Side-chain swaps in an antibody Fv directed at a secreted protein

The target is a secreted protein, possibly a single domain of it.

Target sequence: MTLPIGSYVVEIRTGRVGTLMGREGPYVQIRPLGGGREWDVEPDGVREATSAERLSAATAHVNARSRGEVP

Starting Fv, with the heavy (HC) and light (LC) variable domains each numbered sequentially: VH: EVQLQQSGAELVKAGASVKLSCPASGLSPDMILSHWVKQRPEQGLEWIGRINTLSDATKFDPKFQGKATITADTSSNTAYLQLSSLTSEDTAVYYCARLYNGALAYWGQGTTLTVSS VL: DIQMTQSSSSFSVSLGDRVTITCKATEDIRKYLAWYQQKPGSAPRLLISGASTLQTGVPSRFSGSGSGKDYTLSITSLQTEDVATYYCQQDAKRPWTFGGGTKLEIK

In silico complex, binder last:
Amino acid sequence: MTLPIGSYVVEIRTGRVGTLMGREGPYVQIRPLGGGREWDVEPDGVREATSAERLSAATAHVNARSRGEVP
Amino acid sequence: EVQLQQSGAELVKAGASVKLSCPASGLSPDMILSHWVKQRPEQGLEWIGRINTLSDATKFDPKFQGKATITADTSSNTAYLQLSSLTSEDTAVYYCARLYNGALAYWGQGTTLTVSS
Amino acid sequence: DIQMTQSSSSFSVSLGDRVTITCKATEDIRKYLAWYQQKPGSAPRLLISGASTLQTGVPSRFSGSGSGKDYTLSITSLQTEDVATYYCQQDAKRPWTFGGGTKLEIK
């Protein structure tokens, strides 16, 4: 199954949530929530984020921004 | 219909810089990786690099680090290739292309760059 | 970097021939390979992706195969419009690299 660009995904090894930005060769590119440098993950190392994971990650980013920890 | 309409031929003096453009139309949301490829007369194809037009992230063949700069304007669906400190080795046809389903499925018509002394 | 070698720079061919063009990589590229056709004065045209996936609009007389380091493009029943230069390209490892090309010429 091919997820569309912009989907929320989780890197399985690290639990890190991000957005799918592209596919290139054997890799997908994931962008951290709130922006920043993309990183490469092989497709088997990534899965679609659940609704709970998306909410939890979005809430954590908003809270960090309110405290001035991220932009 | 996907179309990449590259800017017209350029004649530029050695030592100068040039900026080539590749406005695109008809793109689907998955066609965000814009590539540039060089072809010198009677020579093969060389990958220069690419830009992710949503994130502005770039990757280059190391041979073009410092020679080429790739930028994009997402609002106009246009990718740009800038070449600096031009020499006769830069005389070539430059193609832009868009990645789709794992390969360079859509190509511009090419822009011929001639570097004069 | 992964280098791509097309051992023949040109073939003299006749209409109706079966033509096989080879491409060898310096490392295993796990079928991350594409084939392009280019005619003089025109941009390359994608024929095959993923070593064997034929692109929409490409005639079924074209096929691709291979694994590991060794890949082939085959054209059955060669037509006049197939006279062109053919390039392989790997996308397994950056930087992406092309083979040197194989030009088909009519005898």

All structures and binding effects described here are computed, and none has been measured.

1. HC S55K ranks worse than the parent, the best design so far, which at this point is the starting Fv. In CDR-H2, S55 rests against target E38 and hydrogen-bonds to it. Lysine could in principle pair with that glutamate, but the candidate has no reliable pose, and the longer side chain may not fit. The swap is dropped.

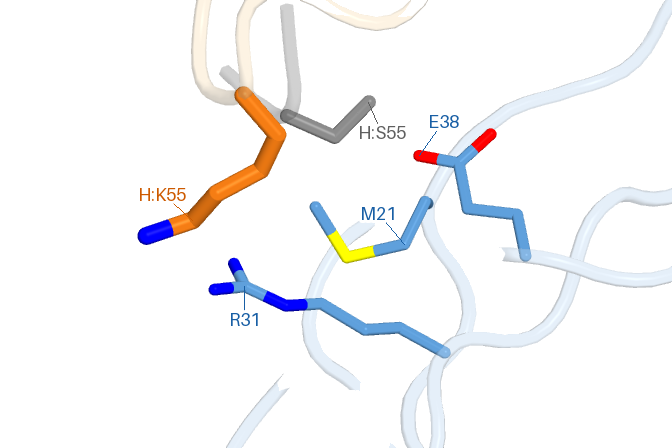
HC S55K is overlaid on the parent's pose near target M21, R31 and E38, with the old side chain in gray, the new one in orange and target residues in blue. These views use one predicted model apiece and draw its polar contacts as dashes; the text counts only contacts that most of the models share.

2. LC Y32R + R94P is expected to reduce affinity and is not kept. In the parent, Y32 of CDR-L1 lies against target G25 and P26, while R94 of CDR-L3 forms salt bridges with target E24 and D40. The candidate gives up both an aromatic face and that charge pairing, and cannot be placed with confidence. Either swap could be responsible.

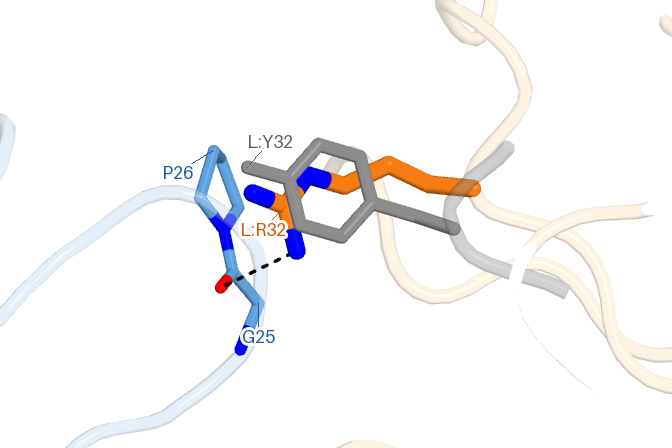
LC Y32R is shown with target G25 and P26.

3. HC L33H ranks better. The leucine, in CDR-H1, only grazes target R23 and E24, whereas histidine packs against target G22 and hydrogen-bonds to the backbone of R23. A flat, polar ring probably suits this strand, where glycine leaves the main chain accessible. This candidate becomes the parent.

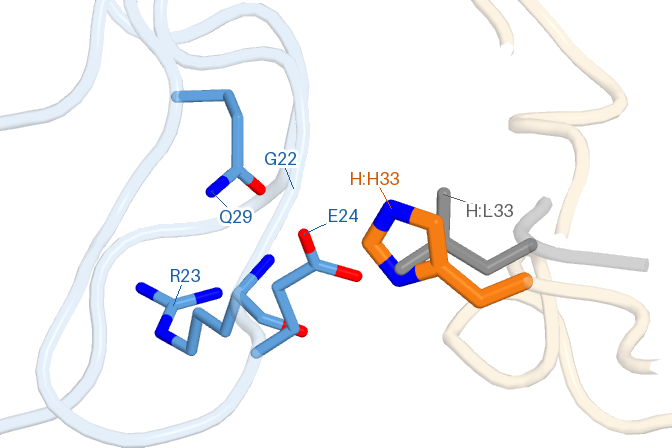
HC L33H is shown with target G22, R23, E24 and Q29.

4. LC A92S leaves the ranking essentially unchanged. Alanine and serine alike make only glancing contact with target P26 and Y27 from this CDR-L3 position, and the added hydroxyl appears to find no partner. The parent keeps its alanine.

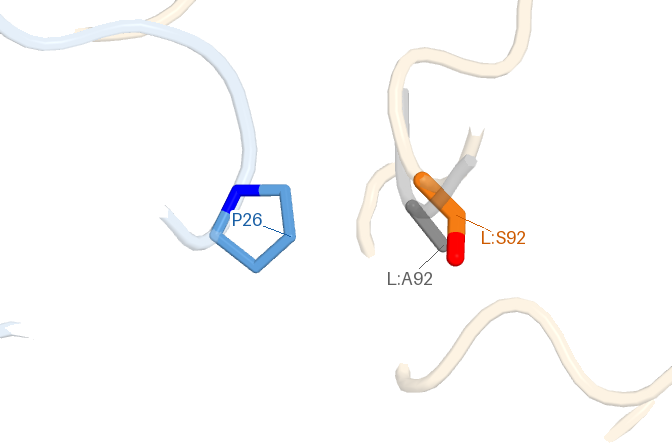
LC A92S is shown with target P26.

5. With HC R50Y, the candidate ranks worse. R50 of CDR-H2 forms a salt bridge with target E24, which a neutral tyrosine cannot reproduce. No dependable pose emerges for the candidate, so the lost charge pairing is a likely cause rather than a demonstrated one. Arginine stays.

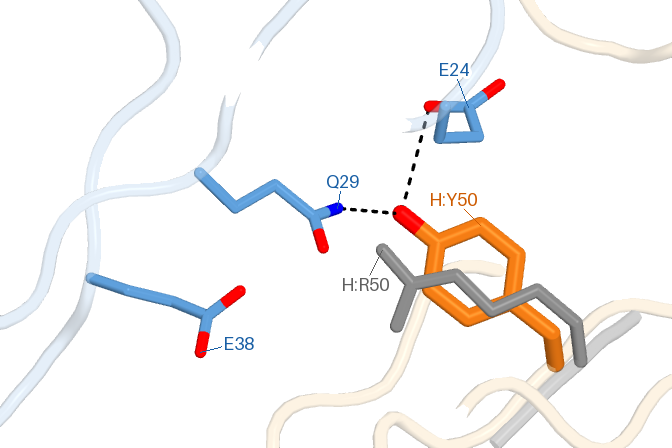
HC R50Y is shown with target E24, Q29 and E38.

6. LC Y32T is expected to reduce affinity sharply. The tyrosine covers target G25 and P26, a loop segment whose glycine backbone and proline ring make a natural seat for an aromatic group. Threonine is probably too short to cover the same surface, although the candidate's pose is too uncertain to show this. The parent stands.

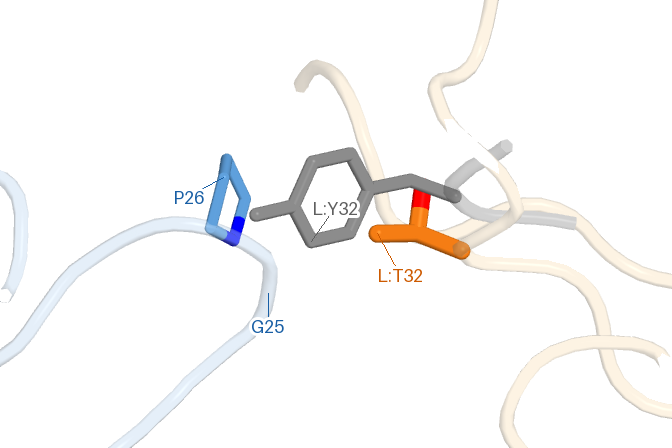
LC Y32T is shown with target G25 and P26.

7. HC L54M + LC A92L ranks below the parent and is discarded. In CDR-H2, methionine packs against target I5, which L54 only brushes in the current parent. Likewise, LC L92 settles on target P26, where alanine had slight contact with P26 and Y27. The closer packing does not explain the poorer result, and the effects of the swaps cannot be separated.

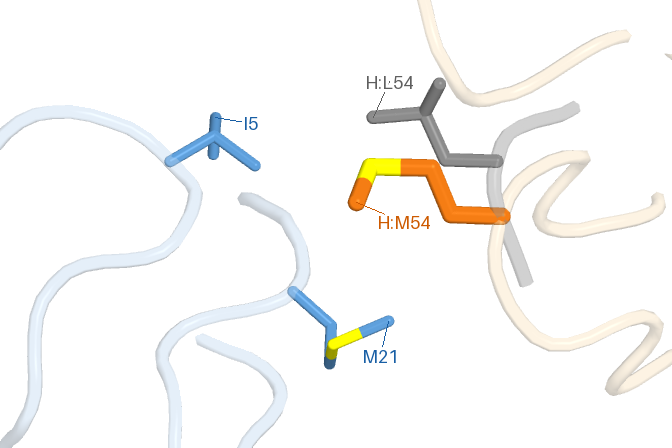
HC L54M is shown with target I5 and M21.

8. HC L99Y + LC D91Y is expected to enhance affinity. In CDR-H3, Y99 keeps the leucine's packing against target E24 and adds a hydrogen bond to the backbone of target G25. In CDR-L3, Y91 packs on G25, where aspartate only skimmed G25 and P26. HC H35 also gains a hydrogen bond to E24. Closer enclosure of this segment and removal of a negative charge near an acidic patch may both help, but neither swap can be credited alone. Both are carried forward.

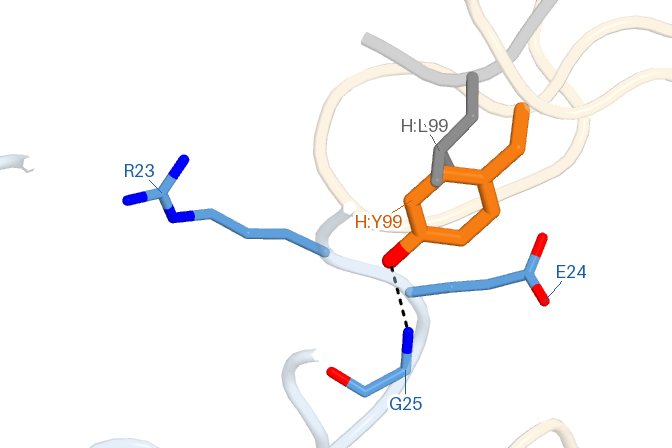
HC L99Y is shown with target R23, E24 and G25.

9. LC R30M ranks worse, so arginine is retained. From CDR-L1, R30 lies along target P26 and forms a salt bridge with target E42. Methionine, though also long and flexible, makes no lasting contact with the target. The cost could come from the lost packing, the lost charge or both.

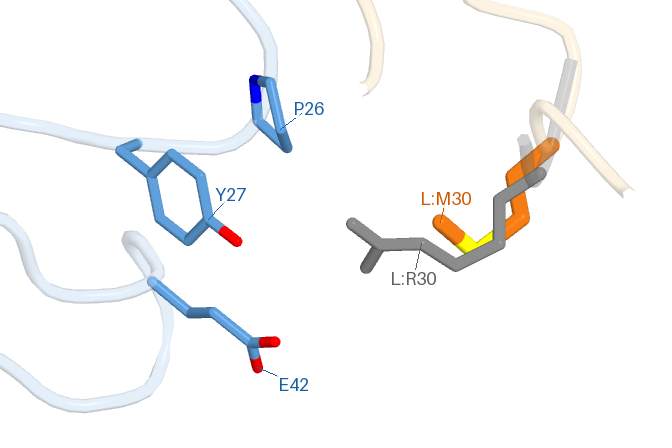
LC R30M is shown with target P26, Y27 and E42.

10. HC I32H makes no appreciable difference to the ranking. The isoleucine in CDR-H1 lightly touches target M21 and G22, and histidine lightly touches target I5 instead. Trading one marginal contact for another is consistent with the neutral result, and the swap is not adopted.

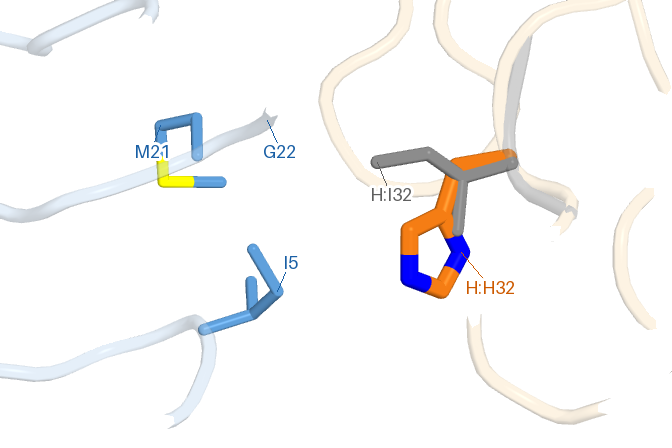
HC I32H is shown with target I5, M21 and G22.

11. For HC H35K, affinity is expected to fall. H35 of CDR-H1 hydrogen-bonds to target E24, while lysine packs against that residue and forms a salt bridge with it. In addition, HC R50 gains a salt bridge with target E38, and HC L54 packs on target M21. These gains do not account for the outcome. One possibility is that another positive charge is costly to bury beside a glutamate already paired with HC R50 and LC R94. Histidine remains.

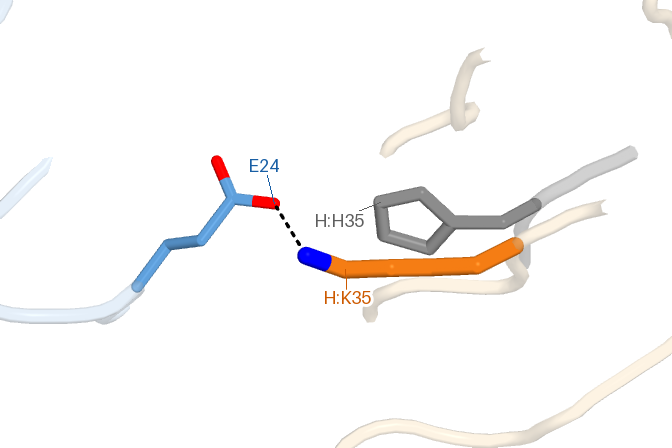
HC H35K is shown with target E24.

12. LC Y32K ranks far worse and is set aside. Lysine still packs on target P26 but loses the tyrosine's contact with G25, and the new packing of HC Y99 on G25 evidently does not compensate. Together with the threonine result and the less conclusive arginine one, this suggests that reach alone is insufficient and that the loop favors a broad ring.

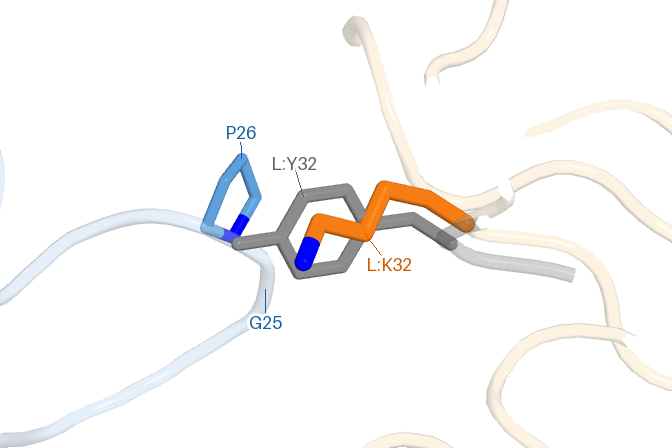
LC Y32K is shown with target G25 and P26.

13. HC I32P is expected to enhance affinity, and the candidate becomes the parent. Proline packs against target I5, replacing the isoleucine's faint contacts with target M21 and G22. Its compact, nonpolar ring may fit I5 better than histidine, which only brushed it. Proline could also stiffen CDR-H1 in a useful shape, although the contacts cannot establish that.

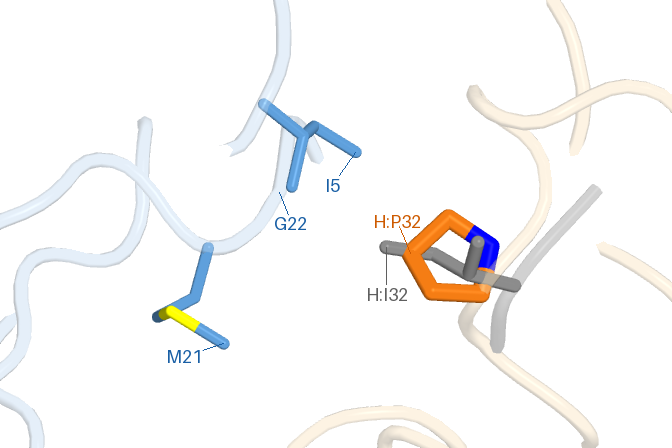
HC I32P is shown with target I5, M21 and G22.

14. HC Y99R + LC R30Y ranks far below the parent. There, Y99 packs on target E24 and hydrogen-bonds to the G25 backbone, while R30 packs on target P26 and pairs with E42. The candidate yields no trustworthy pose. Replacing R30 with methionine was already unfavorable, and an arginine at HC 99 may overcrowd E24 with positive charge, but the share of each swap is unknown. Neither is kept.

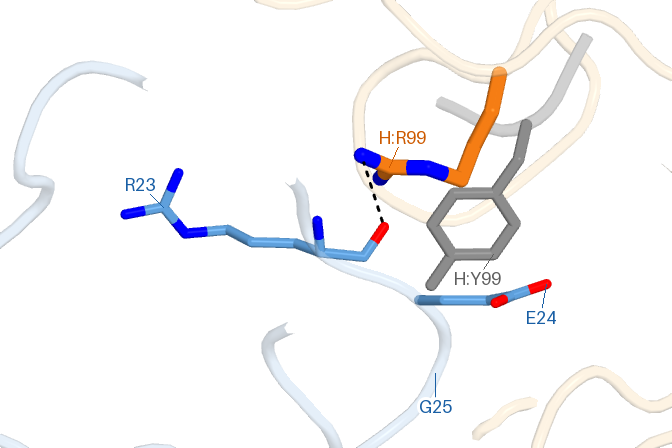
HC Y99R is shown with target R23, E24 and G25.

15. HC R50W is expected to reduce affinity. Tryptophan packs on target E24 as arginine does, but offers a hydrogen bond in place of the salt bridge. LC W96 gains a hydrogen bond to E24, while HC H35 loses its own. Since tyrosine also ranked worse here, a neutral aromatic group seems a poor substitute for the positive charge. The parent is unchanged.

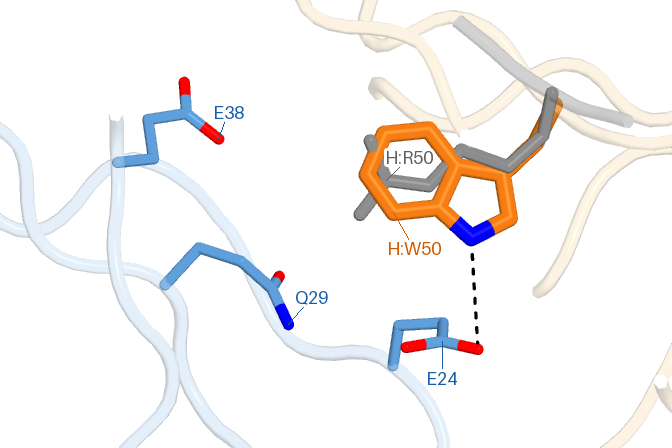
HC R50W is shown with target E24, Q29 and E38.

16. HC D56G ranks level with the parent. Neither aspartate nor glycine holds a persistent contact with the target from this CDR-H2 position, which fits the lack of an effect. Aspartate is left in place.

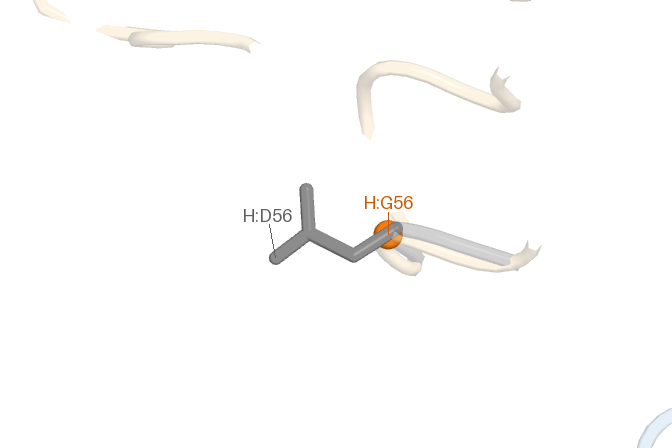
HC D56G is shown with no target residue near enough to be drawn.

17. With HC S55G, expected affinity stays about the same, and serine is kept. Glycine gives up the hydrogen bond to target E38 and only skims target M21 and R31. The salt bridge between LC R30 and target E42 also disappears. Neither interaction therefore seems essential, which suggests that lysine at HC 55 suffered from its size or charge, and that R30 may matter partly through its packing on P26.

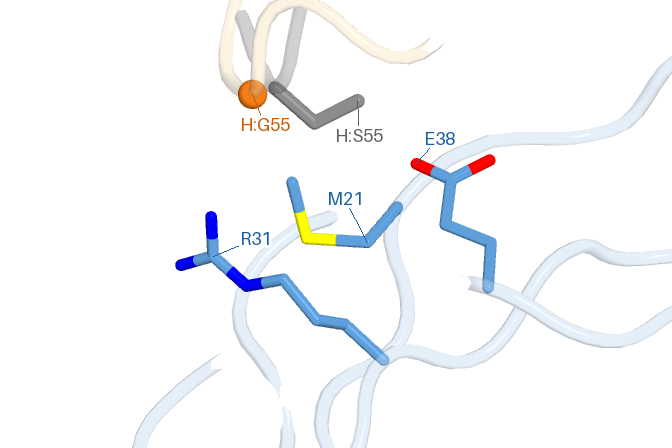
HC S55G is shown with target M21, R31 and E38.

The best design overall is candidate 13, which carries HC I32P + L33H + L99Y and LC D91Y. It ranks far better than the starting Fv, and its predicted interface is of moderate confidence.

Final sequence: VH: EVQLQQSGAELVKAGASVKLSCPASGLSPDMPHSHWVKQRPEQGLEWIGRINTLSDATKFDPKFQGKATITADTSSNTAYLQLSSLTSEDTAVYYCARYYNGALAYWGQGTTLTVSS VL: DIQMTQSSSSFSVSLGDRVTITCKATEDIRKYLAWYQQKPGSAPRLLISGASTLQTGVPSRFSGSGSGKDYTLSITSLQTEDVATYYCQQYAKRPWTFGGGTKLEIK

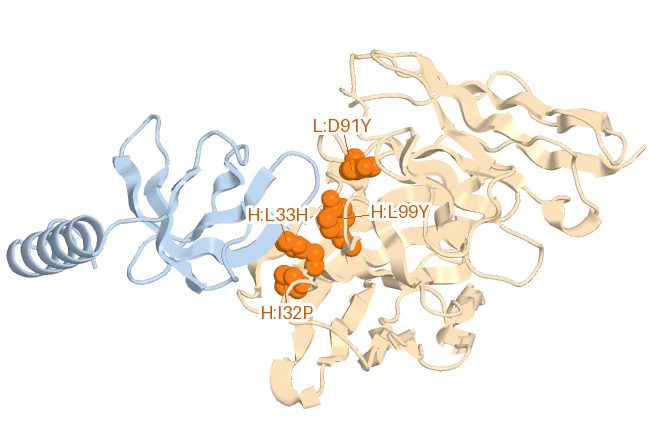
The final complex is shown with the target in pale blue, the Fv in pale orange and the side chains that differ from the start as orange spheres.

The predictions favor a binder centered on target E24, G25 and P26. Around E24, they favor an arginine at HC 50 for a salt bridge and a histidine at HC 35 for a hydrogen bond. LC R94 pairs with both E24 and D40, and LC W96 packs on E24, though neither was changed on its own. The G25 and P26 loop appears to want aromatic cover, most clearly from LC Y32, with HC Y99 and LC Y91 supported as a pair. LC R30 completes this side by lying along P26 and reaching E42.

Along the preceding strand, polar groups that can hydrogen-bond to the target appear suitable. HC N52 bonds to the M21 backbone, and HC H33, in the final model, packs on G22 and E24 and bonds to Q29. Nearby, proline is favored at HC 32, against target I5. Small residues are tolerated at HC 55 and LC 92, and HC 56 accepts glycine without evident cost.

The predictions argue against replacing the LC Y32 ring with a short or charged side chain, exchanging HC R50 for an aromatic residue, or giving up LC R30. They also disfavor lysine at HC 35 and HC 55, despite the neighboring glutamates. On this target, an additional salt bridge or closer packing does not by itself mean better predicted binding.